# Side-chain swaps in a minibinder designed against Bacillus Prp

The target was Prp, a ribosomal processing cysteine protease from Bacillus. Its site was largely helical, combining hydrophobic side chains and glycines with charged and polar residues and with tyrosines from loops.

Target sequence: MIEINITRASNQLLKSVTISGHAEYDEPGKDIVCAGVSAVTFGAANAVEELCGIALHVEQGKSGFLRFVIPTGMDGDKLEKTHFLMEGMLVSLKTIEESYSDFIKITTN

The starting design was a minibinder of 76 residues that met this site with three helices.

Starting sequence: SVEKEALAFYAKKMKEYAESDGGSLESNLKVLTEIIDYLADLKKNASDDDKKKLDKFETAVKAMAEAIKALIEASQ

Folding the sequences together gives this model.
């Protein structure tokens, strides 16, 4: 199962996204659920870096671990763009979870 | 700015999608495709610098759409 953990600030802005585990829908290297989650998350992260000119703090560790931390202290323009991209990412991840609920779980802390 | 307009449209469409009963992969692909079409339209009259920014955003949304499309095909 892929576990996606979301944290939000008190103002409801997204602070971090932690993705861990494996879907185990298919064999490693063939798992379309893992590939779909990775493409959606890296697509959104790349868009933030390219459009907003910020470097997300990305932690990539052992197999099946990925963490994004949204920086604090961004100006209002960068913050708004980052917010739009990250919320859109979450909408797509939730859609994948609805279709592959045995393989993905999203939790907001 | 043009990237702000593009992001606002993206956010609007994703919010409308999330609030609808259509939480399916097919509906998500349809919304992402509408966003891609909107970005292509914005580029028609954009400056060269704005086109570069919109190209990057379009590439990211296309990658998301391709992922959703592959998941639809796997579920059939």
């Amino acid at each position: 199962m892929i576990e996606i953990n979301i944290t939000r600030a008190s103002n409801q802005l997204l602070k971090s996204v932690t993705i861990s585990g494996h879907a185990e829908y298919d064999e490693p290297g063939k798992d379309i659920v893992c590939a779909g989650v990775s493409a959606v998350t890296f697509g959104a992260a790349n868009a933030v870096e390219e459009l907003c000119g910020i470097a997300l703090h990305v932690e990539q560790g052992k197999s099946g671990f990925l963490r994004f931390v949204i920086p604090t202290g961004m100006d209002g323009d960068k913050l708004e763009k980052t917010h739009f991209l990250m919320e859109g990412m979450l909408v797509s991840l939730k859609t994948i979870e609805e279709s592959y609920s045995d393989f993905i779980k999203i939790t907001t802390n | 700015s043009v990237e702000k307009e593009a992001l606002a449209f993206y956010a609007k469409k994703m919010k409308e999608y999330a609030e609808s009963d259509g939480g399916s992969l097919e509906s998500n692909l349809k919304v992402l495709t509408e966003i891609i079409d909107y970005l292509a339209d914005l580029k028609k009259n954009a400056s060269d610098d704005d086109k570069k920014k919109l190209d990057k955003f379009e590439t990211a949304v296309k990658a998301m759409a391709e992922a959703i499309k592959a998941l639809i095909e796997a579920s059939q």

All structures, and every gain or loss described here, were computational estimates rather than measurements. Each step made one swap in the parent, meaning the best design up to that point.

## 1. F57M

The first step changed F57, which lay in binder helix 3 against target L51 and L85, to methionine. The prediction was that F57M, if tested, would come out behind the parent. No reliable bound arrangement emerged, and the swap was dropped. A flexible chain may have filled this hydrophobic patch less well than a ring.

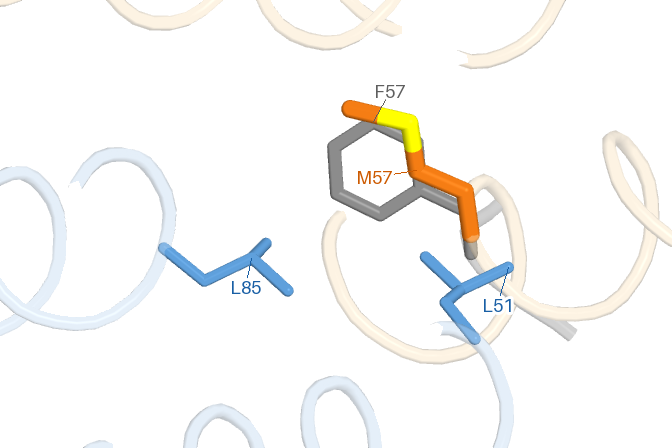
F57M beside target L51 and L85, with the old side chain in gray, the new one in orange and target residues in blue. Here and below, any dashes link polar atoms that lie close in one sampled model; the text follows the consensus of the predictions, so the two can differ.

## 2. A74R

Arginine replaced A74, near the end of binder helix 3, which made a backbone hydrogen bond to target Y25. The mutant was expected to bind less avidly than the parent and was set aside. Its placement was uncertain, but there may have been too little room for a long side chain.

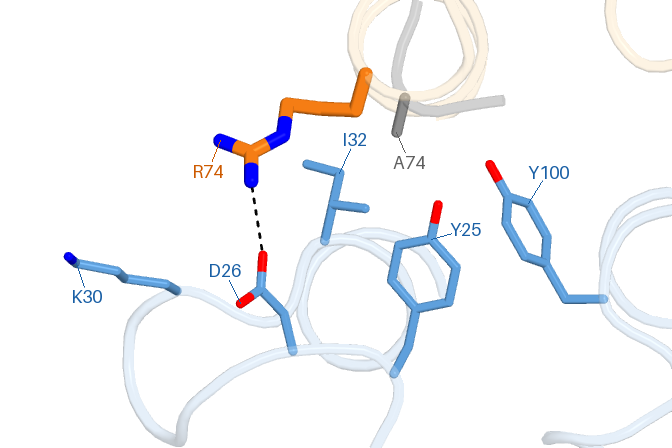
A74R with target Y25, D26, K30, I32 and Y100.

## 3. L7R

L7, in binder helix 1, rested against target L51, K81, F84 and L85 and was exchanged for arginine. In terms of predicted binding, the variant was impaired, so leucine stayed. The complex could not be modelled with confidence. A positive charge probably suited neither the hydrophobic surroundings nor the nearby target lysine.

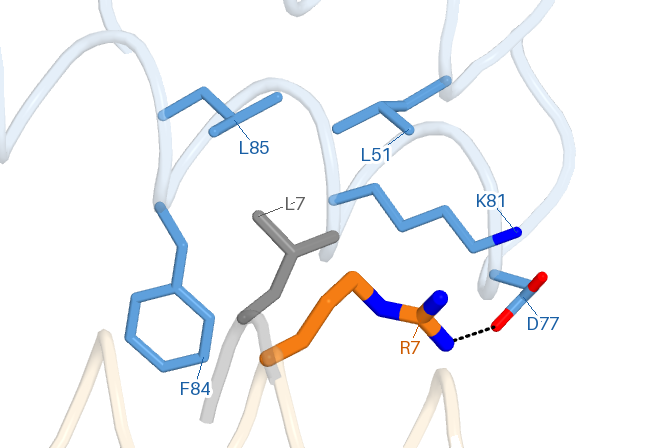
L7R with target L51, D77, K81, F84 and L85.

## 4. Y17H

Histidine took the place of Y17, a residue of binder helix 1 that touched target V91 and hydrogen-bonded to target T95. Modelled binding under Y17H was greatly improved, and this variant became the parent. H17 kept the hydrogen bond and leaned on T95 instead of V91. The smaller ring may have fitted more comfortably beside the threonine while still offering its hydroxyl a polar partner.

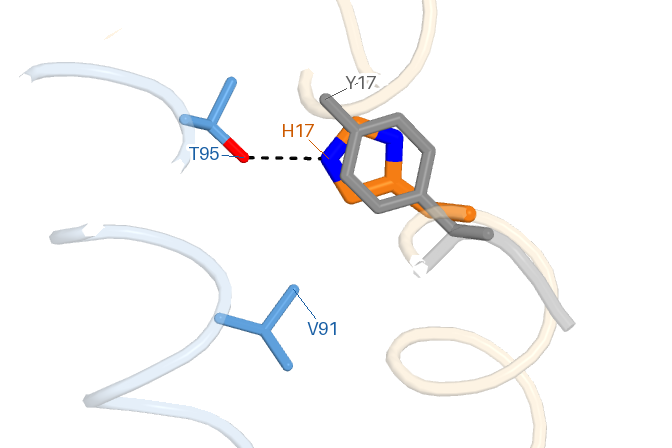
Y17H with target V91 and T95.

## 5. A74R

Arginine was introduced again at binder position 74, now in the Y17H parent, where alanine only grazed target Y25, I32 and Y100. The computed effect on binding was strongly negative, and the swap was discarded. R74 lay against target I32, a contact that presumably did not repay the cost of fitting a large charged group there.

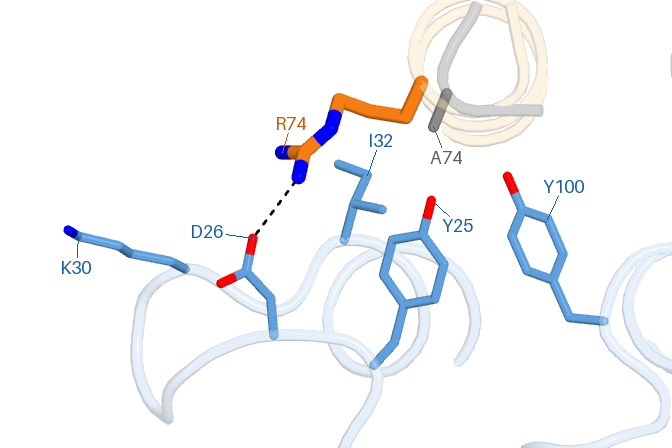
A74R in the Y17H background, with target Y25, D26, K30, I32 and Y100.

## 6. K4E

This swap reversed the charge of K4 in binder helix 1, which formed salt bridges with target D77 and E80. If tested, K4E would be expected to trail the parent, so lysine was retained. E4 lost those bridges and sat close to the negative charge of D77, making repulsion in place of attraction the likely explanation.

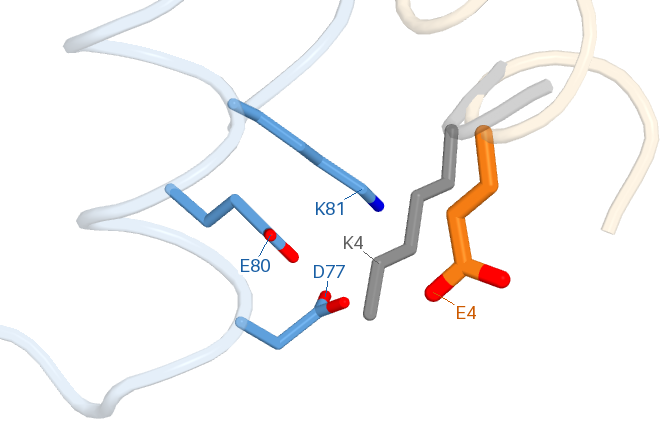
K4E with target D77, E80 and K81.

## 7. Y10F

Y10F removed the hydroxyl from a tyrosine in binder helix 1 that contacted target F84, L85 and G88 and hydrogen-bonded to the backbone of target M89. The mutant was predicted to bind far less avidly than the parent and was not kept.

F10 still met L85 and G88 but lost both the hydrogen bond and the F84 contact. Elsewhere, binder M64 shifted from target G43 and A44 to V40. The hydroxyl may therefore have anchored the ring and helped to set the position of the wider interface.

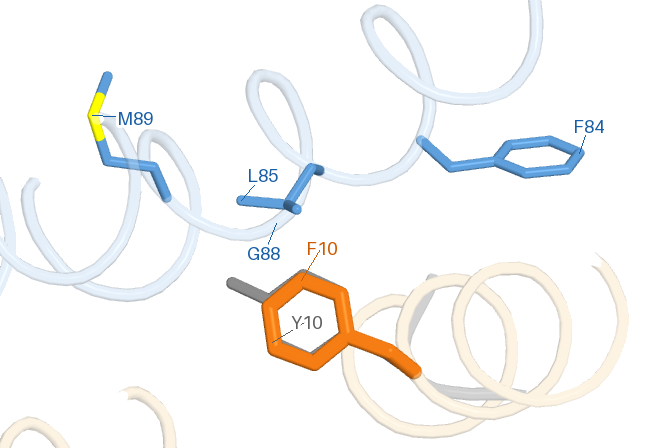
Y10F with target F84, L85, G88 and M89.

## 8. L25V

L25, in binder helix 2, nestled against target T95, I96 and S99 and was shortened to valine. As far as computed binding went, the variant was severely impaired, and the parent stood. No dependable pose was found. Valine has less reach than leucine and is less suited to a helix, and either could have contributed.

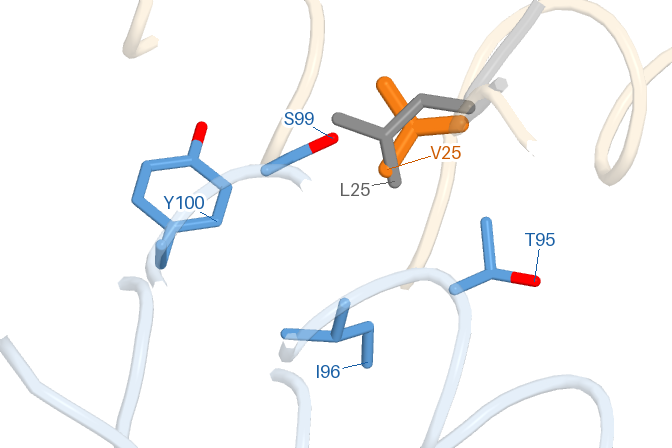
L25V with target T95, I96, S99 and Y100.

## 9. F57K

Lysine replaced binder F57, whose ring in this parent touched target A47, L51 and L85. Predicted binding under F57K was greatly weakened, and phenylalanine remained. The bound geometry was unresolved, but burying a charge among nonpolar residues would probably be costly. Together with F57M, this suggested that the patch preferred a broad hydrophobic ring.

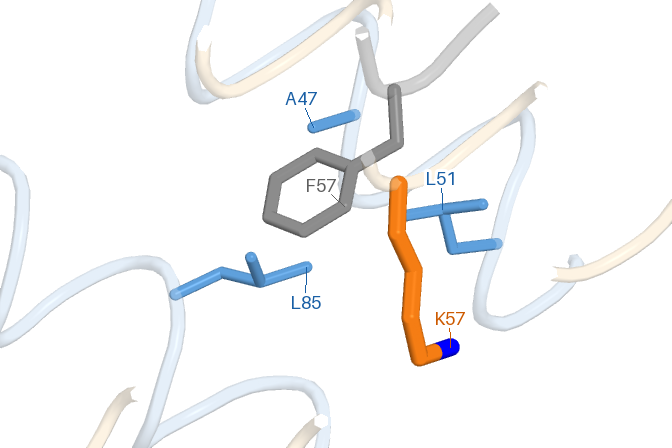
F57K with target A47, L51 and L85.

## 10. A8R

A8, in binder helix 1, touched target F84 and was changed to arginine. The modelled effect on binding was strongly positive, making A8R/Y17H the parent. R8 preserved the F84 contact and added a salt bridge to target E80. Arginine seemed to suit this boundary between nonpolar and acidic surface, since its hydrocarbon stem can lie along a ring while its tip reaches a carboxylate.

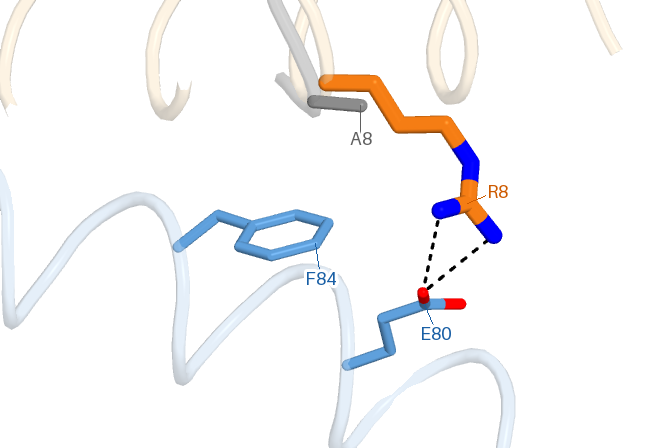
A8R with target E80 and F84.

## 11. L25A

Binder L25, still seated on target T95, I96 and S99, was cut back to alanine. In a test, L25A would be expected to fall far behind the parent, and it was rejected. As with valine, the binder could not be placed reliably. Because alanine favors helices, lost reach and bulk offered the simpler explanation for both results.

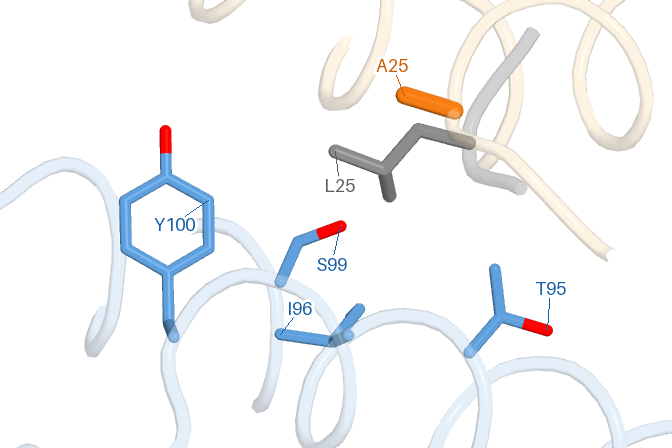
L25A laid onto the earlier design's pose, with target T95, I96, S99 and Y100.

## 12. K4Y

Tyrosine replaced binder K4, which was still paired with target D77 and E80. The mutant was computed to bind less avidly than the parent and went no further. Y4 hydrogen-bonded to E80 and lay against target E80, K81 and F84, but the lysine's salt bridges disappeared, as did the bridge from binder R8 to E80. The added packing apparently could not make up for the lost charge pairing.

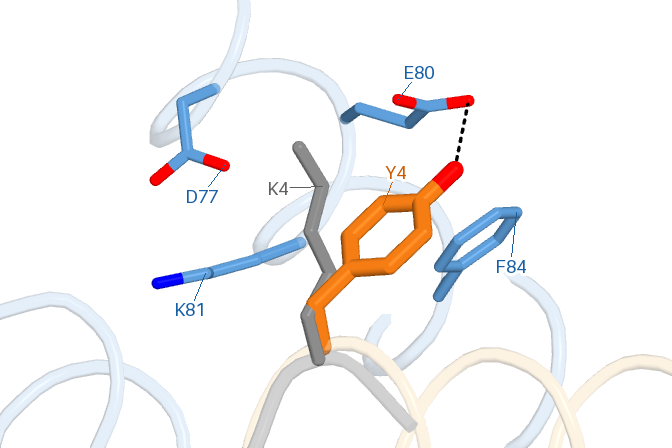
K4Y with target D77, E80, K81 and F84.

## 13. A74L

Binder A74, linked to target Y25 by a backbone hydrogen bond in this parent, was enlarged to leucine. With respect to predicted binding, the variant was heavily impaired, so alanine was kept. L74 pressed against target Y25 and I32 without the hydrogen bond, and binder Y10 lost contact with target F84. Since arginine had also fared poorly, size seemed a likelier problem than charge alone.

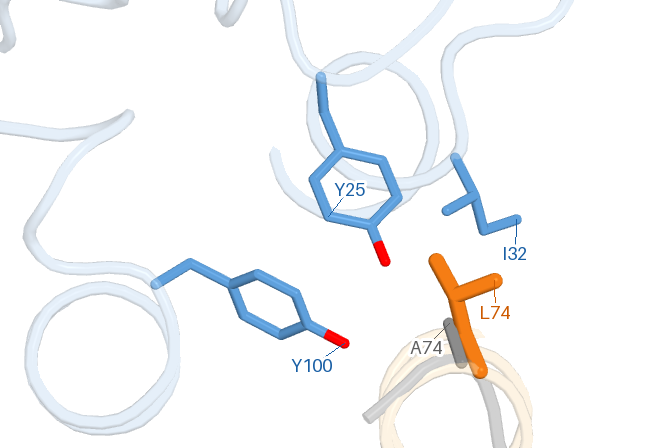
A74L with target Y25, I32 and Y100.

## 14. H17R

Binder H17, which rested on target T95 and hydrogen-bonded to it, was swapped for arginine. Modelled binding under H17R was much weaker, and histidine stayed.

R17 kept both interactions with T95, reached target V91 and formed a salt bridge with target E98, while binder N28 gained a hydrogen bond to T95. These contacts did not explain the result, although it matched the earlier preference for histidine over the longer tyrosine.

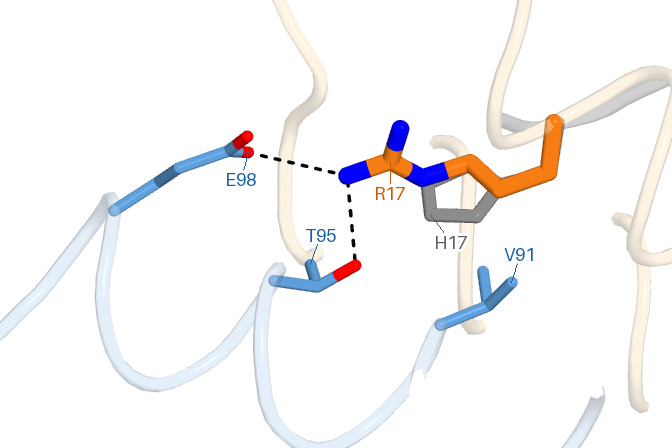
H17R with target V91, T95 and E98.

## 15. L7V

Valine replaced binder L7, which lay among target L51, K81, F84 and L85. The predicted effect on binding was positive, and L7V/A8R/Y17H became the parent.

V7 held on to K81, F84 and L85 but no longer reached L51. Binder K4 also lost its bridge to target E80, and binder Y10 its contact with target F84. These losses left the gain unexplained, though a compact nonpolar side chain may have let the helix settle with less strain.

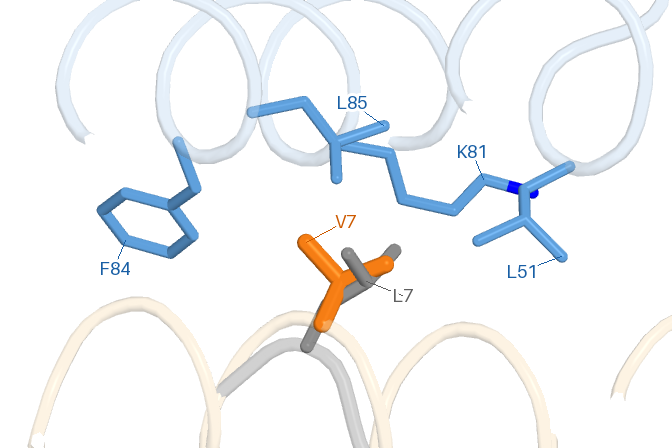
L7V with target L51, K81, F84 and L85.

## 16. N28Y

N28, in binder helix 2, hydrogen-bonded to target S92 and touched target T95 before being changed to tyrosine. If tested, N28Y would be expected to finish behind the parent, and it was not carried forward.

Y28 maintained both interactions and also packed against S92. However, binder Y10 lost its hydrogen bond to the target M89 backbone, and binder M64 moved from target A44 to V40. Similar changes had accompanied Y10F, suggesting that the bulky ring disturbed the same arrangement indirectly.

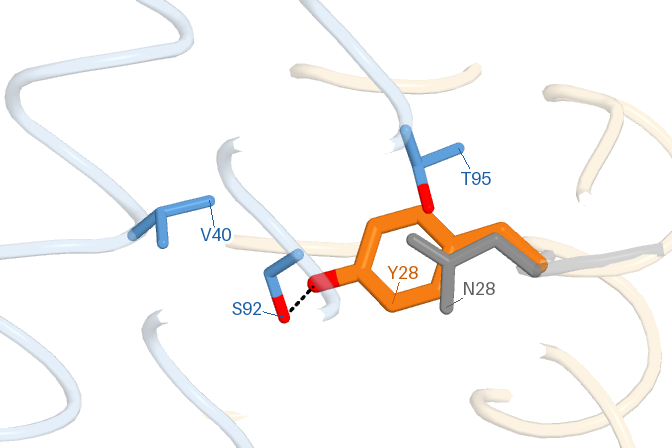
N28Y with target V40, S92 and T95.

## 17. M14T

Threonine was substituted for M14, which extended from binder helix 1 over target G88 and V91. The mutant was predicted to bind far less avidly than the parent, which was retained. No trustworthy model of the complex was obtained. A short, polar side chain probably could not cover the shallow surface that a glycine leaves on a helix.

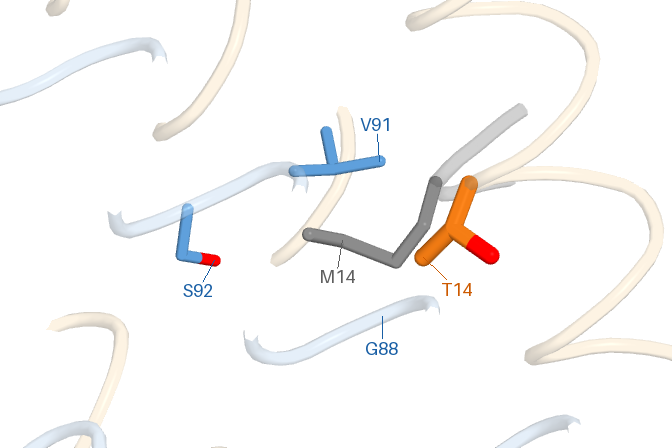
M14T with target G88, V91 and S92.

## 18. L71H

Histidine replaced L71 of binder helix 3, which sat among target I32, V33, I96 and Y100 and made a backbone hydrogen bond to Y100. Computed binding under L71H was severely impaired, and the swap was dropped. Its contacts could not be assigned with confidence, but a polar ring was probably a poor match for this hydrophobic pocket.

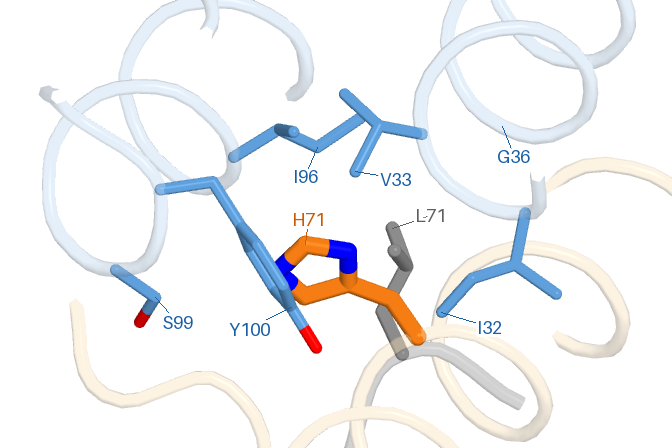
L71H laid onto the earlier design's pose, with target I32, V33, G36, I96, S99 and Y100.

## The resulting design

The best design overall was L7V/A8R/Y17H. Its predicted binding was far better than that of the starting design, and its interface was modelled with confidence. All three retained swaps lay in helix 1.

Final sequence: SVEKEAVRFYAKKMKEHAESDGGSLESNLKVLTEIIDYLADLKKNASDDDKKKLDKFETAVKAMAEAIKALIEASQ

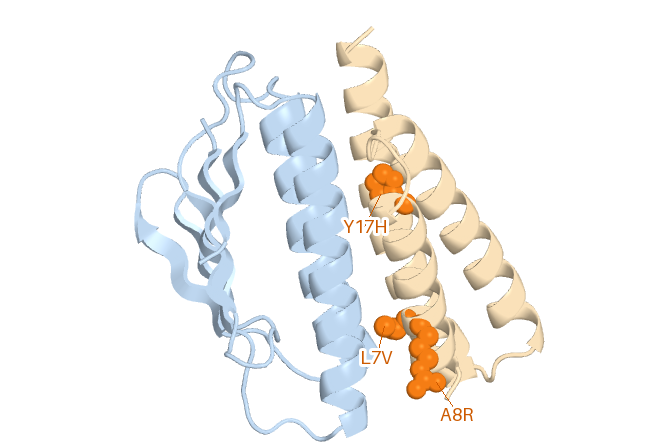
The whole final complex, with the target in pale blue, the binder in pale orange and the side chains that differ from the start as orange spheres.

## What the target asked of a binder

The predictions favored substantial hydrophobic side chains on all three binder helices: M14 over target G88 and V91, L25 against target T95, I96 and S99, F57 on target A47, L51 and L85, and L71 among target I32, V33, I96 and Y100. Every replacement tried at these positions lowered predicted binding, although none gave a reliable structure to show why. Binder position 7 also did best with a nonpolar residue, but there the smaller valine was preferred.

Around this core, the models favored specific polar partners: binder Y10 with its hydroxyl available to the target M89 backbone, a compact histidine at binder position 17 beside target T95, and asparagine at binder position 28 beside target S92. Positive charge was favored at binder positions 4 and 8, facing target D77 and E80.

The predictions argued against charge at binder positions 7 and 57, an acid or an aromatic ring at 4, shorter side chains at 14 and 25, a polar ring at 71, and added bulk at 17, 28 and 74, where histidine, asparagine and alanine respectively did best. New local contacts alone were a poor guide, and were best weighed against what a swap disturbed elsewhere in the interface.